Scientist: The target is FAD assembly factor SdhE from Caulobacter mirabilis: MDDVRLKKIRLRAWRRGFREADLLLGPFADFYCPKFTTGQLDLLEALMDEADQDIYEWFLGRTPTPPQFDNEIMALLKAFDPSTGAPRLGA

The starting binder is a nanobody, numbered sequentially along its chain: EVQLVESGGGLVQTGDSLRLSCAASGSISWFVETAWFRQAPGKQRELVARVISEDILDYADFAKVRFTISRDTAKQTVYLQMSSLRPEDTAVYYCAVVMGRRSYWGQGTQVTVSS

A model of the two together, with the target as the first chain:
Amino acid sequence: MDDVRLKKIRLRAWRRGFREADLLLGPFADFYCPKFTTGQLDLLEALMDEADQDIYEWFLGRTPTPPQFDNEIMALLKAFDPSTGAPRLGA
Amino acid sequence: EVQLVESGGGLVQTGDSLRLSCAASGSISWFVETAWFRQAPGKQRELVARVISEDILDYADFAKVRFTISRDTAKQTVYLQMSSLRPEDTAVYYCAVVMGRRSYWGQGTQVTVSS
Repeated sequence: MDDVRLKKIRLRAWRRGFREADLLLGPFADFYCPKFTTGQLDLLEALMDEADQDIYEWFLGRTPTPPQFDNEIMALLKAFDPSTGAPRLGA
Repeated sequence: EVQLVESGGGLVQTGDSLRLSCAASGSISWFVETAWFRQAPGKQRELVARVISEDILDYADFAKVRFTISRDTAKQTVYLQMSSLRPEDTAVYYCAVVMGRRSYWGQGTQVTVSS
């Protein structure tokens, strides 16, 4: 729907400068952004405003996800397999 | 721990409808991903239908028109409504879910469609 917004989100996801976050958020955004509603894109952008190391630690479960980010975007991220670029159940 | 049990399979004729059920039990909060897969003899397991979160639907091409995935959260049950069944739909059908970082699979239910 909003091609410019989607392109900017995907660029932000791939160009974070933290390798592990790039390799997680990049493929995640590629898969999900074309499918997300405006509200889901809002939640993703809010998450991507956070520090990459924090995001990655929450993803791994090393530290608890803060309540404000303990939402459907984080659940989707945890259920995503970055090595295949698809959800954990596969394509 | 989540346990899944499929039911509703059986032998039917071409053109029939069939509803598969998948009952979930155990320590359940919320499934971020719910799907049906199928595997015919000698073939790779393939996606039939998937619902991600509450609103992202992903159907295989063969299923887009004829099959519908749904769920009843009160019963913790996932359904696959199949219509206009064809012999090539013969397979073992598996339900699968994701909760947190873990996936769970049922043991499967056989669907056989005779010509």

Colleague: All structures and binding effects here come from computer prediction, not from experiment.

Scientist: The first trial swaps binder R50→F, I56→E, G100→A and R101→I. In CDR2, R50 hydrogen-bonds to the target's G90 backbone and I56 lies against target Y32, K35 and F36. In CDR3, G100 skims target K78 and A79, while R101 engages target F59, K78 and R88. What happens?

Colleague: Predicted affinity is far lower, with no reliable pose. Losing arginine hydrogen bonds and putting a charge against aromatic rings could both contribute.

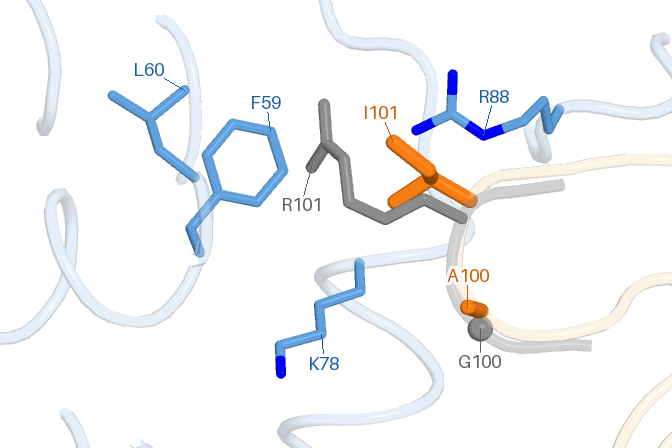
Binder R101→I and G100→A, overlaid on the earlier pose near target F59, L60, K78 and R88, with old side chains gray, new ones orange and target residues blue. The close-ups each come from a single predicted structure, whose polar contacts are dashed; the text counts only contacts that most of the models share.

Scientist: What about R50→Y, I52→F, A96→Y and G100→L? Binder I52 rests on target Y32, and A96, in CDR3, on target L89.

Colleague: The set is predicted to be severely damaging, and the binding mode is uncertain. The added bulk may crowd the interface, but no swap can be singled out.

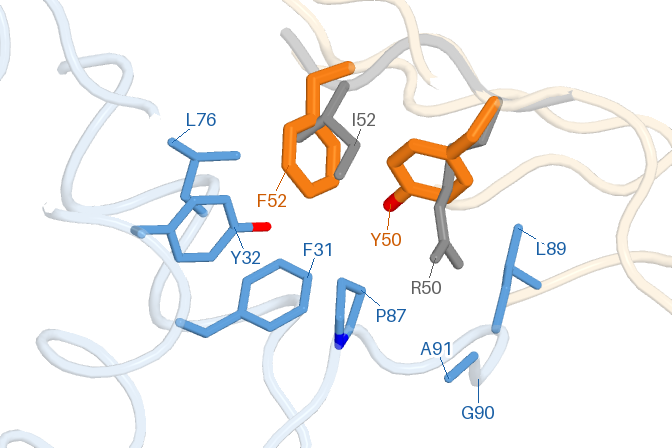
Binder I52→F and R50→Y, overlaid on the earlier pose near target F31, Y32, P87 and G90.

Scientist: And I52→L alone, at that contact with target Y32?

Colleague: It is predicted to strengthen binding and becomes the incumbent. Leucine keeps target Y32 and adds F31 and P87, while binder R101 settles against target F59 and L60. Branching farther from the backbone probably suits this ring-lined patch.

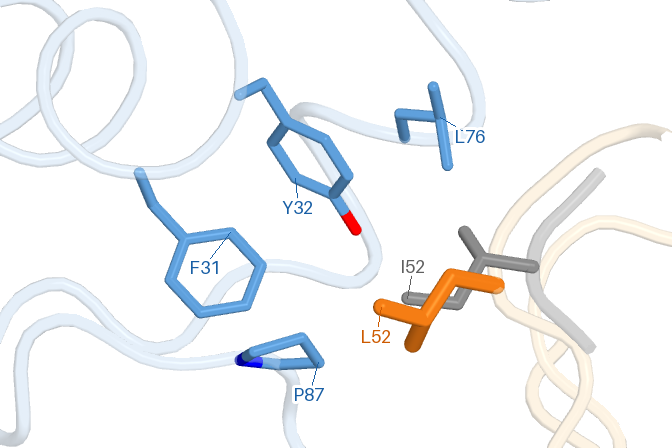
Binder I52→L with target F31, Y32, L76 and P87.

Scientist: Next is A96→K, replacing the binder's methyl group against target L89.

Colleague: Predicted affinity falls steeply, and no convincing complex forms. A long, charged side chain probably fits poorly in this hydrophobic spot.

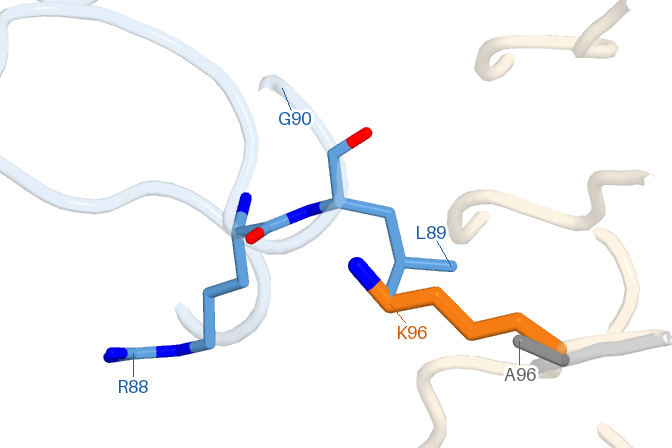
Binder A96→K, overlaid on the earlier pose near target R88, L89 and G90.

Scientist: How about L52→A, V98→Y, R101→T and S103→D? Binder L52 and R101 hold the contacts just described. In CDR3, V98 meets target A79, R88 and L89, and S103 grazes L89.

Colleague: They are predicted to weaken binding greatly, leaving the pose unresolved. Shortening binder L52 and R101 may remove too much contact, though the effects are inseparable.

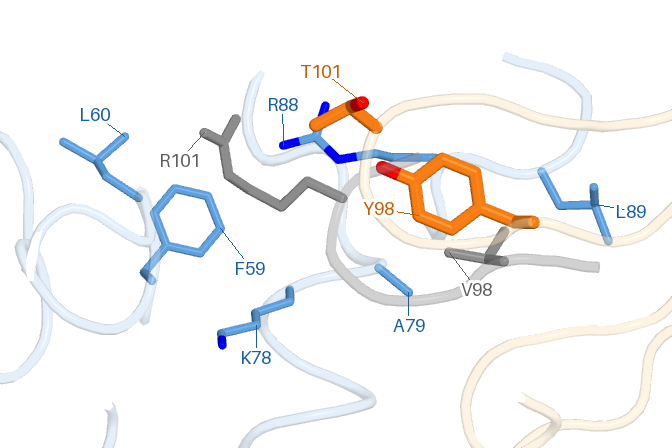
Binder V98→Y and R101→T with target F59, L60, A79, R88 and L89.

Scientist: Now take E33→T, R50→L, I56→P and V98→Y. Binder E33, in CDR1, touches target P87 and L89 and hydrogen-bonds to the R88 and L89 backbone. Binder R50 now only brushes target F31, P87, L89 and G90, I56 meets target K35 and F36, and V98 sits as before.

Colleague: Predicted affinity is much lower, without a dependable pose. All three CDRs change, so the cause is unclear.

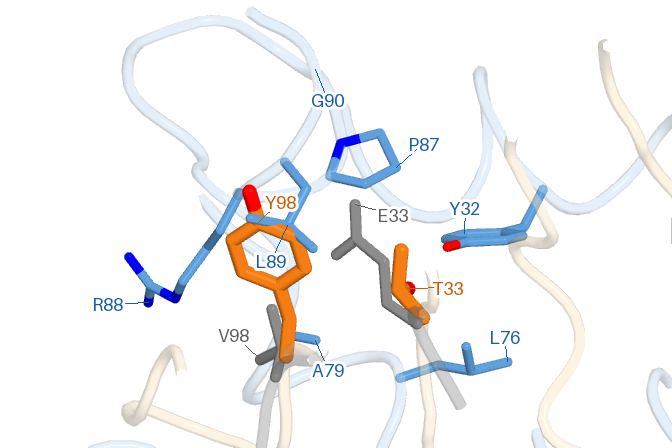
Binder E33→T and V98→Y, overlaid on the earlier pose near target A79, P87, R88 and L89.

Scientist: What does R50→L do by itself, given those light contacts?

Colleague: It is predicted to be highly damaging, and the binder finds no settled position. Such faint contacts hardly explain that. Arginine's reach toward the target backbone, seen in the starting design, may matter.

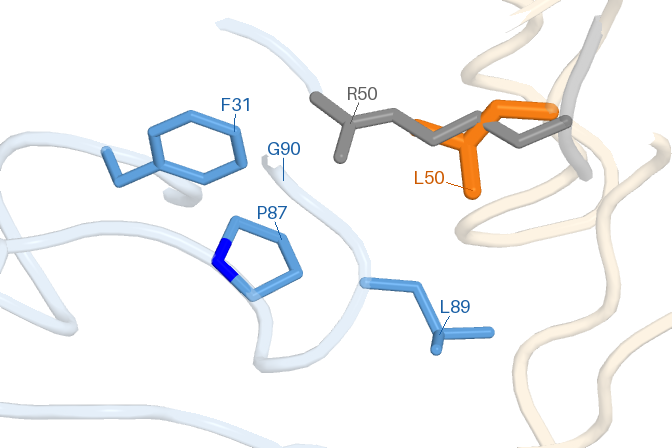
Binder R50→L, overlaid on the earlier pose near target F31, P87, L89 and G90.

Scientist: Then D55→N, at a CDR2 position with no lasting target contact?

Colleague: That is predicted to be advantageous and joins the incumbent. Asparagine hydrogen-bonds to target Q40 and the K35 backbone. Its amide can donate hydrogen bonds, which aspartate normally cannot, and that likely explains the gain.

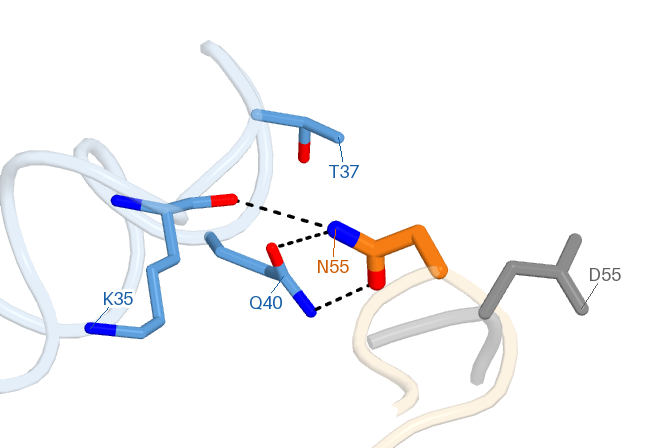
Binder D55→N with target K35, T37 and Q40.

Scientist: And I56→P alone? The isoleucine lies against target Y32, K35 and F36.

Colleague: Predicted affinity drops sharply. Proline makes no persistent contact, binder L52 leaves target F31 and Y32 for L76, and binder E33 trades target L89 for a hydrogen bond to Y32. Isoleucine's hydrophobic bulk seems to hold CDR2 in place.

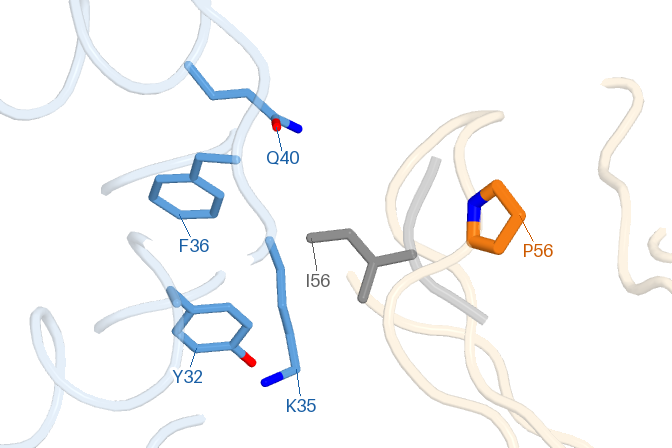
Binder I56→P with target Y32, K35, F36 and Q40.

Scientist: What of E33→P with S53→A? Binder E33 touches target L89, and S53, in CDR2, hydrogen-bonds to target Q40 and E72.

Colleague: The pair is predicted to strengthen binding, and both are kept. Proline meets target A79, while alanine only skims target Q40 and E72. Binder W30 loses target E72, and binder A96 and W105 lose L89, so contacts alone don't explain the gain. Removing a charge beside nonpolar residues, or stiffening CDR1, might help.

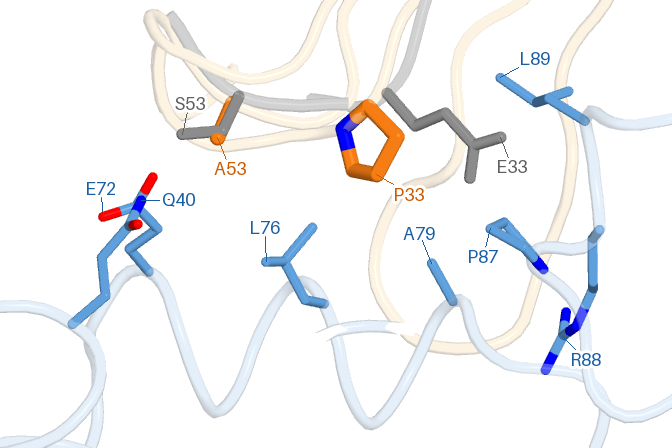
Binder E33→P and S53→A with target Q40, E72, A79 and L89.

Scientist: Next comes E54→D, where CDR2 has no regular contact with the target.

Colleague: Predicted affinity is lower. Aspartate makes no steady contact either, though binder P33 gains target L76. The contacts offer no explanation; loop shape may be involved.

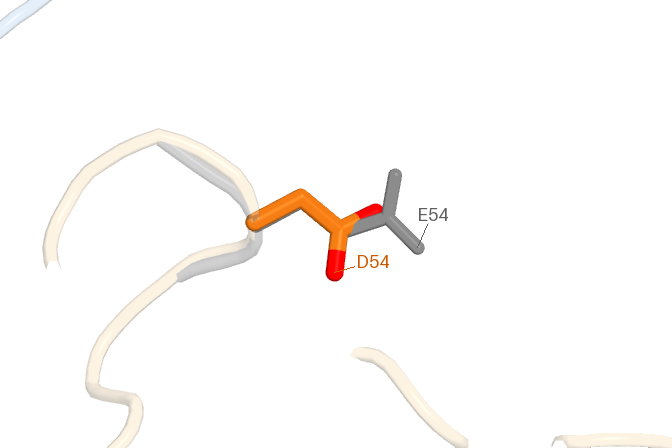
Binder E54→D, with no target residue near enough to draw.

Scientist: And D58→E with R102→T? Binder D58, in CDR2, has no stable target contact, and R102, in CDR3, grazes target R88.

Colleague: They are predicted to be tolerated, with little change, so the incumbent stays. Glutamate just reaches target F31 and K35, and threonine still grazes R88. Both positions appear peripheral.

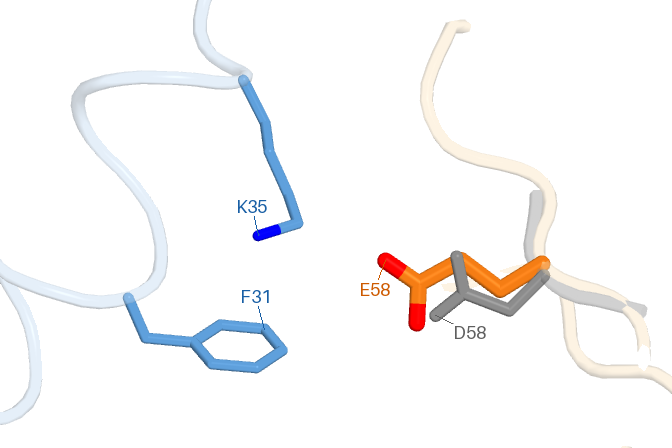
Binder D58→E with target F31 and K35.

Scientist: What about S103→E? The serine lightly touches target R88 and L89.

Colleague: Predicted affinity is essentially unchanged, and the swap is not kept. Glutamate leans on target L89, binder A96 and W105 regain that residue, and binder P33 reaches target L76. No salt bridge to target R88 appears, which may limit the benefit.

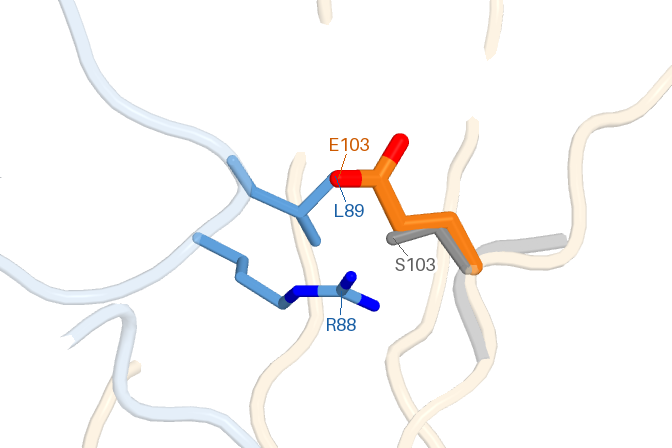
Binder S103→E with target R88 and L89.

Scientist: Consider R50→D, I56→K, G100→N and S103→A. Binder R50 now hydrogen-bonds to the target's L89 backbone, I56 covers target Y32, K35 and F36, and G100 and S103 keep their glancing contacts.

Colleague: These are predicted to weaken binding drastically, with no trustworthy pose. That fits the earlier single swaps at binder 50 and 56, and lysine might also repel target K35.

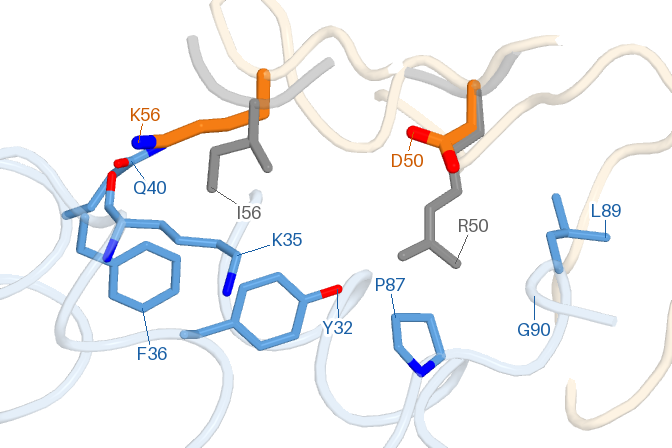
Binder I56→K and R50→D, overlaid on the earlier pose near target Y32, K35, F36 and L89.

Scientist: How do F31→K, A53→S, E54→R and R101→K fare? Binder F31, in CDR1, rests on target E72, A53 skims target Q40 and E72, and E54 lacks steady contact. Binder R101 lies along target F59, L60 and K78, with a backbone hydrogen bond to R88.

Colleague: Together they are predicted to be very damaging. Binder K31 touches target N71 and hydrogen-bonds to the D70 backbone, and binder S53 bonds to target Q40. Binder K101 touches target F59 and R88 but loses L60, K78 and the backbone bond. The new polar contacts may not repay the lost packing, though no swap is isolated.

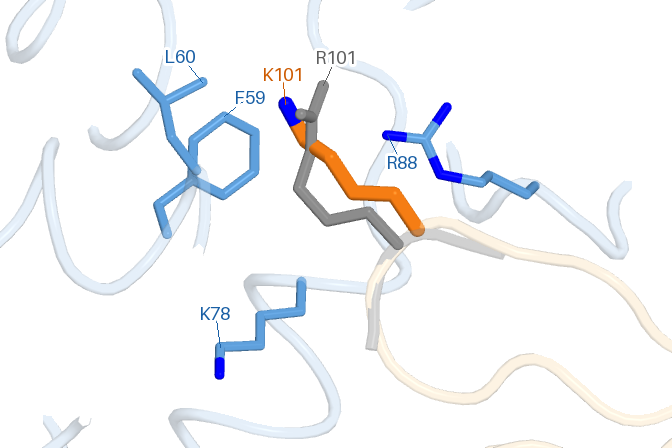
Binder R101→K with target F59, L60, K78 and R88.

Scientist: Now V32→A, T34→V, R102→T and S103→D. In CDR1, V32 currently has no consistent target contact and T34 brushes target L89. Binder R102 grazes target R88, and S103 both R88 and L89.

Colleague: Predicted affinity is higher, and all four enter the incumbent. Binder D103 forms a salt bridge with target R88, while the other swapped positions keep similar contacts. Binder A96 regains target L89, and P33 loses target A79. The bridge is a plausible cause, but aspartate never appears alone, and it also featured in a set predicted to be damaging.

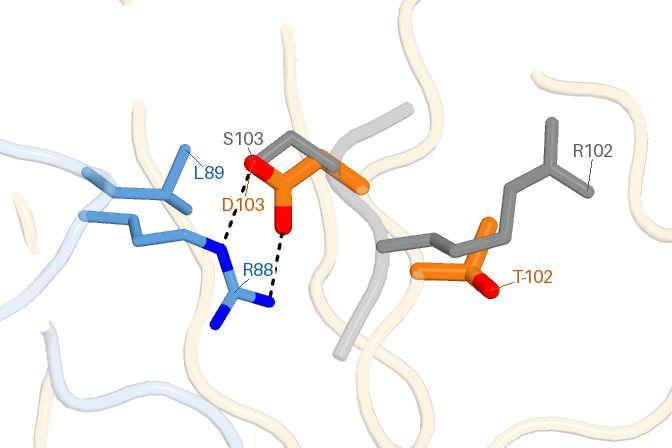
Binder S103→D and R102→T with target R88 and L89.

Scientist: And L52→V, where leucine meets target F31, Y32 and P87?

Colleague: It is predicted to weaken binding substantially. Valine retains only target Y32. Like isoleucine, it branches close to the backbone, and it is shorter still, so it probably cannot fill the patch.

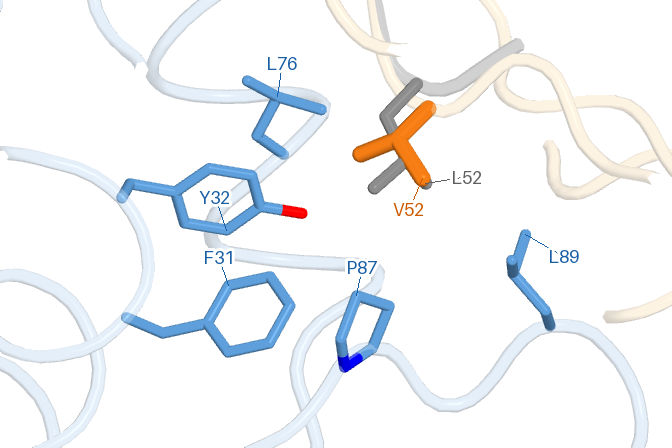
Binder L52→V with target F31, Y32, L76 and P87.

Scientist: Which design is best overall?

Colleague: The incumbent carrying V32→A, E33→P, T34→V, I52→L, S53→A, D55→N, R102→T and S103→D. Its interface is confidently modelled, and its predicted affinity is far higher than at the start: EVQLVESGGGLVQTGDSLRLSCAASGSISWFAPVAWFRQAPGKQRELVARVLAENILDYADFAKVRFTISRDTAKQTVYLQMSSLRPEDTAVYYCAVVMGRTDYWGQGTQVTVSS

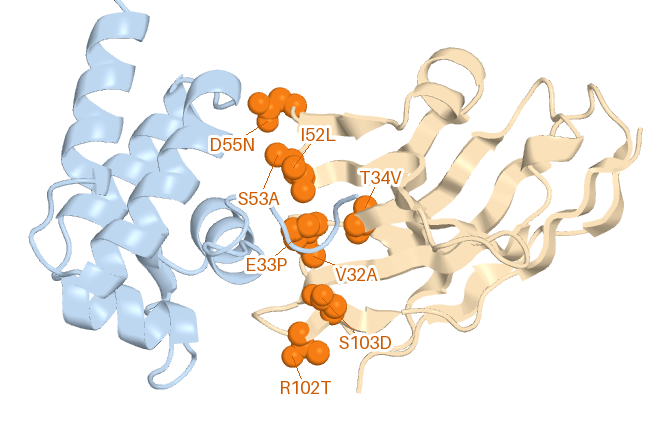
The final complex, with the target pale blue, the binder pale orange and side chains differing from the start as orange spheres.

Scientist: So what does this target want from a binder?

Colleague: The predictions favor a nonpolar cradle for target L89, built from binder A35, F37, A96, V98 and W105, with R50 bonding to the L89 backbone. They favor leucine at binder 52 against target F31, Y32 and P87, isoleucine at 56 against target Y32, K35 and F36, and asparagine at 55 for target Q40 and the K35 backbone.

With less certainty, since these were changed only in groups, they favor binder F31 against target N71, E72 and A75, binder R101 along target F59, L60 and K78, and binder D103 opposite target R88. They argue against lysine at binder 96, leucine at 50, valine at 52, proline at 56 and, less strongly, aspartate at 54.